# Editing a minibinder against a Peptoniphilaceae thioesterase family protein

The target is a thioesterase family protein from Peptoniphilaceae.

Target sequence: MASYRRIDDGLDLRLIKDSKLEIIEQNKERLTARWNVWDGALNSIGTCQGMIHFGMADVIAAIVCDREGIVVTKDASCFYHKPLYEGDVEVEAFIGKNGKTNITVEVLFYQKGALCFQSIFTMHATRKTYNE

Starting binder sequence: MSELDRILARMAAAESDDEFFQLAVERARVAHGGDYVSDDPEHIRLLREFFAREREHVRRTGTLPSVGTVVFFRAQ

In silico complex, binder last:
């Protein structure tokens, strides 16, 4: 499967490098991964900030799309079921529809076996290429 | 009674999955200020499935729907 240079260069991952995001398995329809809620992601009450959930899920949704060219996020729905605490997070992501223009991705975060965060992303394939 | 409390009560009393879904969108607007929900058909289908399960849980347990569990976001 094709790998985009921008993802390989780590530029899209610079803001979240302390998460230590690791892709474990990936195919055309699903992905599993792991990341770490680090100290800098915590709010004053010791739980992961809501914006970090979204940022991690957004990056993962882009990775799971596995398309040649640039994809962008169009919209998302986020469900904060339980707090994430410092430590490892298990990720499952699924493509719900794989069209030419819009790609729907579901991203789930688990901690210690409990579903903590669920999201649905609509990703847009821009059809831009490496022709600059 | 707050506007949010009225919406939660209406959700508990909803007579259909469609009514519950429309109220869940209103819940998100009142609780978080968003006035947008996706227009993508597959995205909406997944949302409707999620809210149908939430309604089933509410009806089965007699509990009110949770506050602040859903946020809709537009990235453009």
């Amino acid at each position: 499967m094709a790998s985009y240079r921008r993802i390989d260069d780590g530029l899209d991952l610079r803001l979240i490098k302390d998460s230590k995001l690791e892709i474990i398995e990936q195919n055309k329809e699903r992905l599993t991964a792991r990341w770490n809620v680090w100290d800098g992601a915590l709010n004053s009450i010791g739980t992961c900030q809501g914006m970090i959930h979204f940022g991690m899920a957004d990056v993962i949704a882009a990775i799971v799309c596995d398309r040649e060219g640039i994809v962008v996020t169009k919209d998302a729905s986020c469900f904060y079921h339980k707090p994430l605490y410092e430590g490892d997070v298990e990720v499952e992501a699924f493509i719900g529809k794989n069209g030419k223009t819009n790609i729907t991705v579901e991203v789930l975060f688990y901690q210690k076996g409990a579903l903590c965060f669920q999201s649905i992303f609509t990703m847009h394939a821009t059809r831009k290429t490496y022709n600059e | 009674m707050s506007e949010l409390d009225r919406i939660l009560a209406r959700m508990a009393a909803a007579e259909s999955d469609d009514e519950f879904f429309q109220l869940a969108v209103e819940r998100a607007r009142v609780a978080h200020g968003g006035d947008y929900v996706s227009d993508d058909p597959e995205h909406i289908r997944l949302l409707r499935e999620f809210f149908a399960r939430e309604r089933e849980h509410v009806r089965r347990t007699g509990t009110l729907p949770s506050v602040g569990t859903v946020v809709f976001f537009r990235a453009q």

All structures and binding outcomes described here are computed predictions, not measurements.

## L47K

With L47K, affinity for the target will probably fall sharply. In the starting design, L47 on the binder's third helix rests against the target's F79 and I120. The mutant cannot be placed reliably on the target, so its contacts are unknown. A likely cause is the cost of taking a charged lysine out of water and putting it between hydrophobic side chains. The starting design remains the running best.

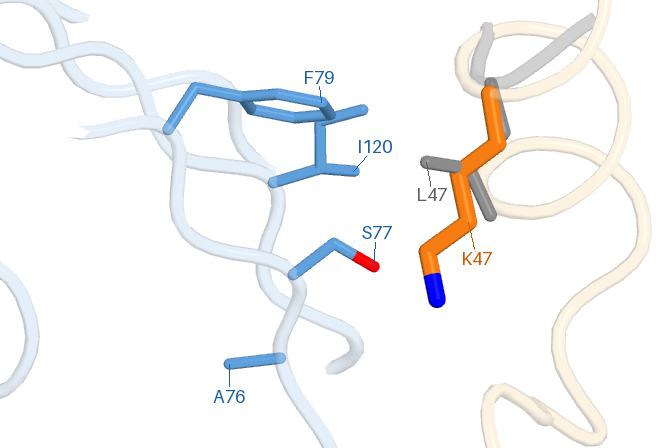
L47K overlaid on the earlier pose, with the old side chain in gray, the new one in orange and target residues A76, S77, F79 and I120 in blue. Only one of the repeated predictions is pictured each time, with dashes for its possible hydrogen bonds; the description keeps to bonds found in a majority of the models.

## S38D/F73K

The S38D/F73K form of the binder is predicted to grip the target far less tightly. The binder's loop residue S38 hydrogen bonds to target D75, while its strand residue F73 lies against target F54 and A76 and pairs with the backbone of A76.

No dependable bound structure emerges for the mutant. Aspartate could repel the target's D75, and lysine is a poor substitute for a ring on a nonpolar surface. Either edit or both could be responsible, and neither is kept.

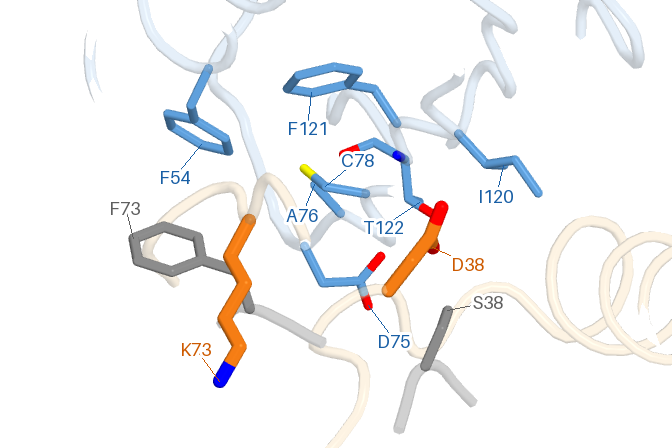
S38D/F73K overlaid on the earlier pose, near target residues including F54, D75, A76 and C78.

## F72H

If F72H is made, binding is likely to be much poorer. F72, on the binder's strand, covers the target's S77, and with histidine there the prediction no longer settles on a binding arrangement. A polar ring might look like a good partner for serine, but the result suggests that phenylalanine's larger, more hydrophobic surface matters here. F72 stays.

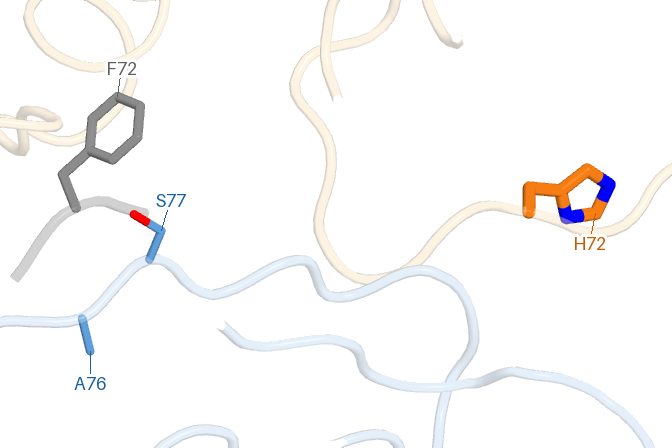
F72H overlaid on the earlier pose, beside target A76 and S77.

## T69N

With T69N, the predicted interaction is essentially undisturbed. The binder's T69, in the loop leading into its strand, shares a backbone hydrogen bond with target Y80. Asparagine preserves that bond, adds another to the Y80 backbone and leans against the tyrosine. Elsewhere, binder D40 loses its hydrogen bond to target N102, so the gains and the loss may cancel. The running best is unchanged.

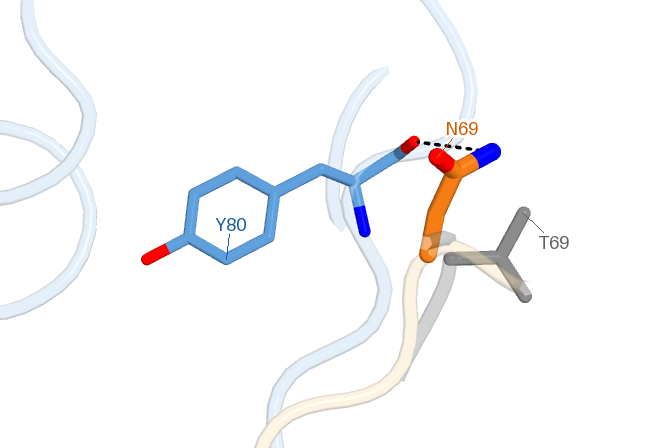
T69N beside target Y80.

## V71F/A75V

The computed binding call for V71F/A75V is no appreciable change. Both edits lie on the binder's strand. F71 keeps the backbone bond to target C78 and now reaches target Y80, while V75 retains alanine's contacts with target T73 and K74. Binder Q76 also gains a backbone bond to K74. The contacts do not explain why these additions bring no benefit, and the starting design remains the running best.

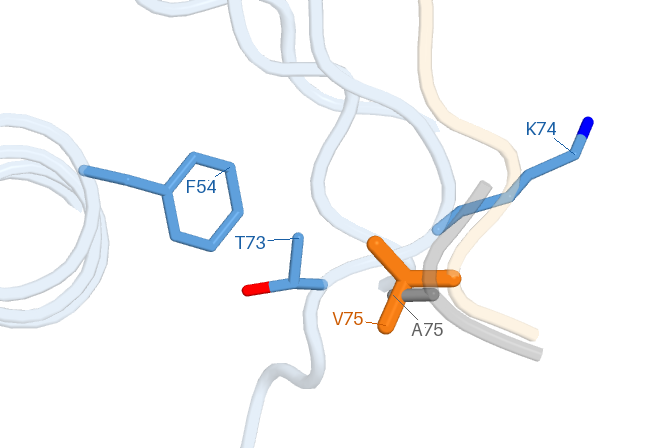
The A75V edit of V71F/A75V, with target F54, T73 and K74.

## L47F

Under L47F, predicted affinity goes down steeply. Phenylalanine keeps this helix position hydrophobic, yet where leucine fits against target F79 and I120, the mutant yields no trustworthy complex. Hydrophobicity alone is apparently not enough, and the larger, rigid ring probably crowds the space between helix and target. The edit is dropped.

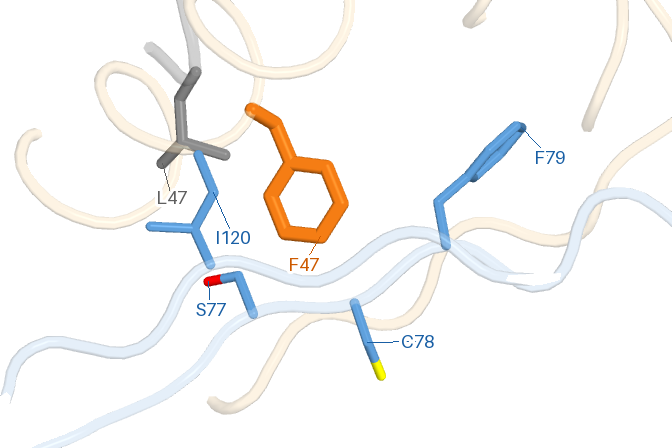
L47F with target S77, C78, F79 and I120.

## T69N/V71F

With T69N/V71F, affinity for the target will probably increase. The binder keeps its backbone bonds from position 69 to target Y80 and from position 71 to target C78. Both new side chains now touch Y80, and N69 adds a hydrogen bond to its backbone. Further away, binder E42 gains a hydrogen bond to the backbone of target K97, and binder F73 stops resting against target A76.

Neither T69N alone nor V71F alongside A75V improves the prediction, which suggests that asparagine and phenylalanine work together around the broad tyrosine ring. This mutant becomes the running best, and both edits carry forward.

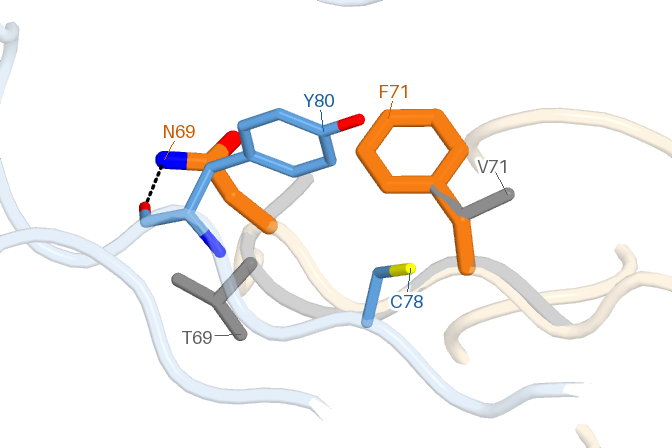
T69N/V71F with target C78 and Y80.

## L47T

The L47T form of the running best is predicted to hold the target less tightly. Leucine sits firmly against target F79 and I120, whereas threonine only grazes them and S77. The binder also loses Y36's contacts with target D75 and E42's bond to the backbone of target K97. Threonine is probably too short and polar to seat the helix well, and L47 is retained.

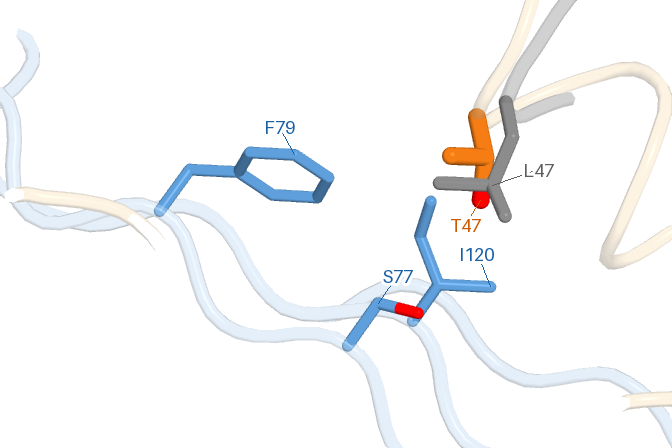
L47T with target S77, F79 and I120.

## Q76L

If Q76L is made, binding is likely to be far poorer. Q76, at the end of the binder's strand, only brushes target T73 and K74, while leucine makes fuller contact with target V72, K74 and H124. Back on the helix, however, binder H43 loses its hydrogen bond to target D75, and E42 loses its bond to the backbone of target K97. A closer fit at the tip may come at the expense of polar contacts elsewhere. The edit is not kept.

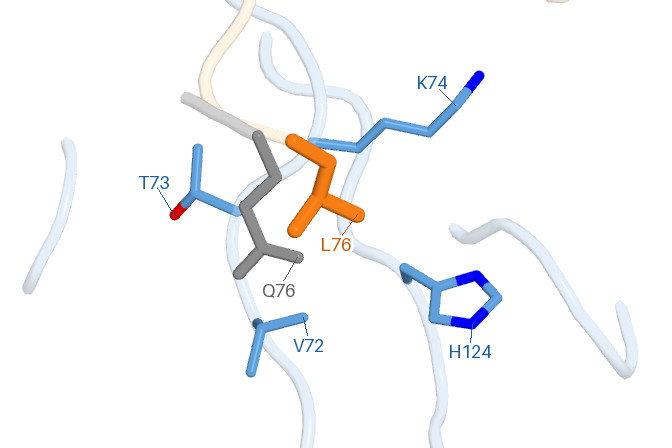
Q76L with target V72, T73, K74 and H124.

## A75E

Due to A75E, the modelled interaction is severely undermined. The binder's A75 touches target T73 and pairs with the backbone of target K74, but the glutamate mutant has no reliable placement. Although K74 might seem to offer a salt bridge, the target's D75 is also near, and a charge may be hard to accommodate so close against the target's strand. The running best is unchanged.

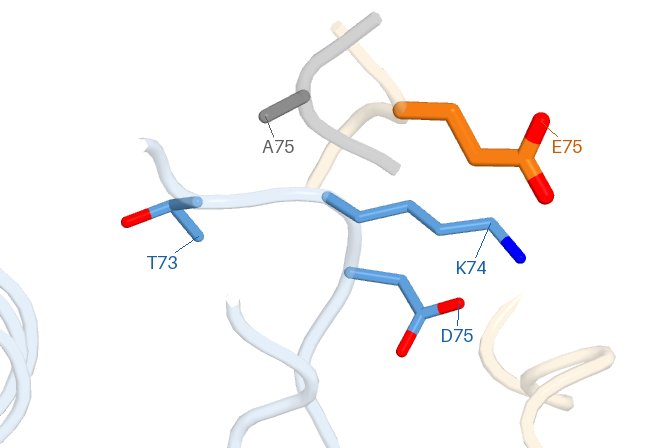
A75E overlaid on the earlier pose, with target T73, K74 and D75.

## A75V

The predicted binding call for A75V is a gain. Valine keeps the backbone bond to target K74 and rests against both T73 and K74, where alanine in the running best rests only against T73. Next door, binder Q76 gains contact with target V72 and a backbone bond to K74. The binder gives up E42's bond to target K97 and H43's contact with target F121.

Valine's branched side chain favors strand geometry and may steady the end of the binder. The same edit brings no gain in V71F/A75V, which lacks N69, so its value appears to depend on the surrounding sequence. T69N/V71F/A75V is now the running best.

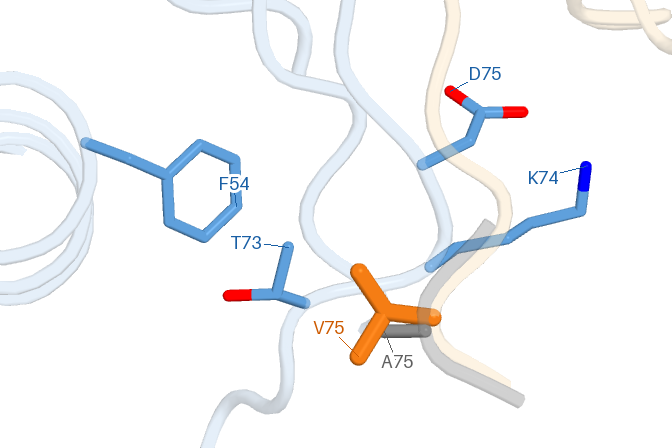
A75V with target F54, T73, K74 and D75.

## D39E/L47I

Under D39E/L47I, expected affinity goes down. The binder's loop residue D39 forms a salt bridge with target K74, despite lying near the like charge of target D75. The longer glutamate finds no lasting partner, and binder Y36 loses its hold on D75. On the helix, isoleucine still meets target F79 and I120. The contacts point toward the disturbed loop, but the altered branching at position 47 could also contribute. Neither edit carries forward.

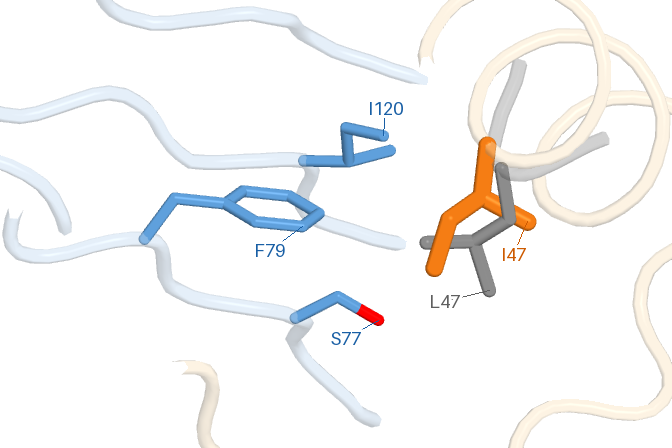
The L47I edit of D39E/L47I, with target S77, F79 and I120.

## L46M

With L46M, affinity will probably decrease greatly. In the running best, L46 on the third helix touches target E106 and I120, whereas methionine keeps only E106. The binder shifts on the target, and its Q76 loses contact with target V72. Leucine's compact branch may fix the helix against I120 in a way that flexible methionine cannot. L46 stays.

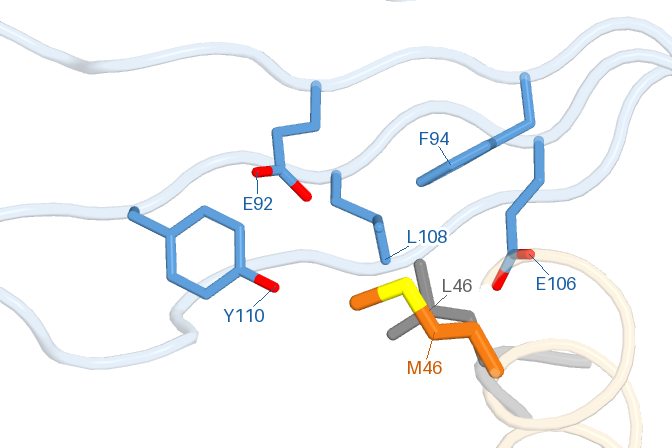
L46M, with the old binder overlaid on the new pose, near target E92, F94, E106, L108 and Y110.

## D39L/V70S

The D39L/V70S form is expected to grip the target much less tightly. Leucine in the binder's loop cannot make the salt bridge to target K74 and hardly reaches target D75. On the strand, serine still contacts target F79 but offers its ring less nonpolar surface than valine does, and binder F72 now touches F79 too. Both the lost charge pair and the added polarity are plausible causes, and this mutant cannot separate them. Both edits are discarded.

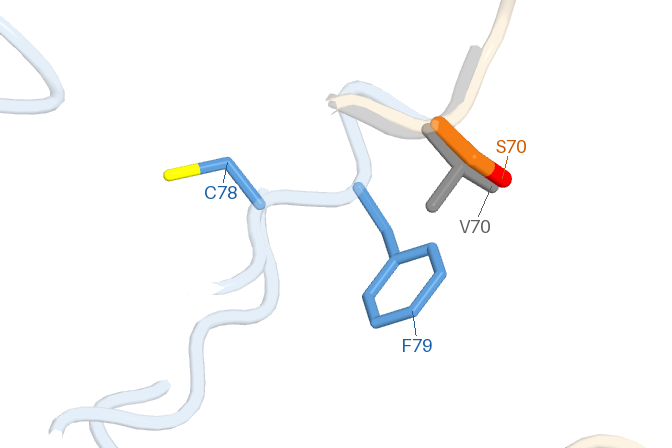
The V70S edit of D39L/V70S, with target C78 and F79.

## F50A

If F50A is made, binding is likely to be better. F50, on the binder's third helix, lies against target F79, H81 and Q118, and alanine keeps only F79. Meanwhile, binder E42 gains contact with target N98 and a bond to the backbone of target K97, and binder N69's additional bond to the backbone of target Y80 is seen again. Removing the bulky ring may let the rest of the interface settle more comfortably. F50A joins the running best.

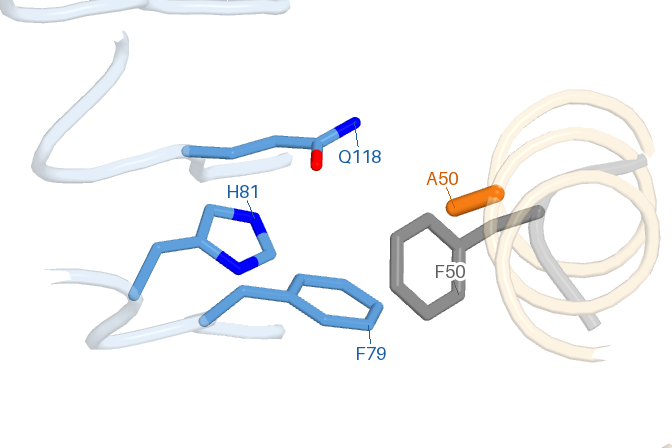
F50A with target F79, H81 and Q118.

## V70F

Due to V70F, the predicted interaction is badly undermined. Valine on the binder's strand touches target F79, and phenylalanine extends to S77 as well. Binder F72 gains contacts with target D75 and A76, and binder H43 with target F121, while E42 loses touch with target N98. These mostly added contacts do not explain the loss, though the ring may crowd the space between the binder's strand and helix. V70 is retained.

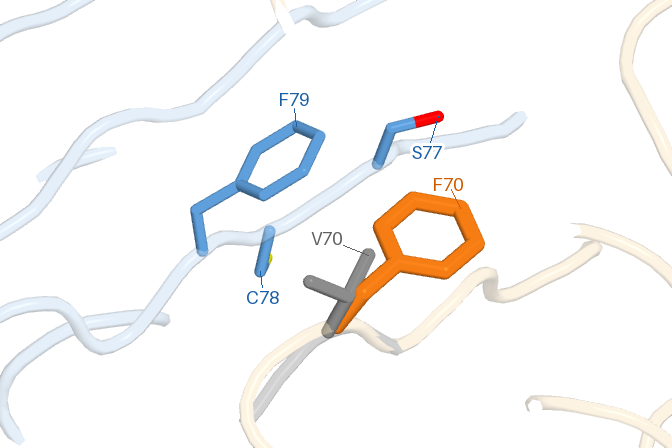
V70F with target S77, C78 and F79.

## The final design and what this target wants

The best design overall is F50A/T69N/V71F/A75V. It is predicted to bind far better than the starting design, and its interface is modelled with confidence.

Final binder sequence: MSELDRILARMAAAESDDEFFQLAVERARVAHGGDYVSDDPEHIRLLREAFAREREHVRRTGTLPSVGNVFFFRVQ

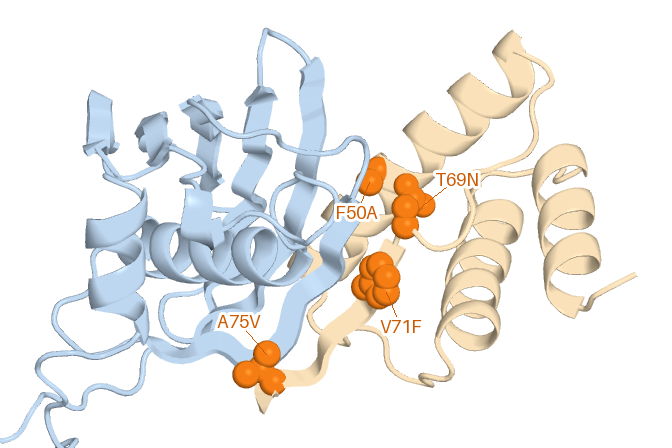
The final complex, with the target in pale blue, the binder in pale orange and the side chains of F50A/T69N/V71F/A75V as orange spheres.

The predictions favor a binder that pairs its backbone with the target's K74, A76, C78 and Y80. Along this stretch of the binder, they prefer N69 and F71 together against target Y80, a compact valine at 70, phenylalanine at 72 and a small, branched hydrophobic residue at 75. Binder F73 supplies a ring against target F54, though it is never edited alone. Histidine at 72, phenylalanine at 70, glutamate at 75 and leucine at 76 are all strongly disfavored.

On the binder's third helix, the predictions favor leucines at 46 and 47 over the hydrophobic patch formed by target I120 and F79. Methionine at 46 fares poorly, as do charged, aromatic and small polar residues at 47, while alanine is preferred to phenylalanine at 50.

The favored design also preserves a polar network, with binder Y36, S38 and H43 bonding to target D75, binder D39 pairing with target K74, and binder D40 and E42 engaging the target around K97, N98 and T104. Edits at 38 and 39 appear only in paired mutants, so the case for those exact side chains is less certain. Throughout, the predictions favor side chains that fit their space and suit their neighbors, and added bulk or extra contacts alone are no assurance of a gain.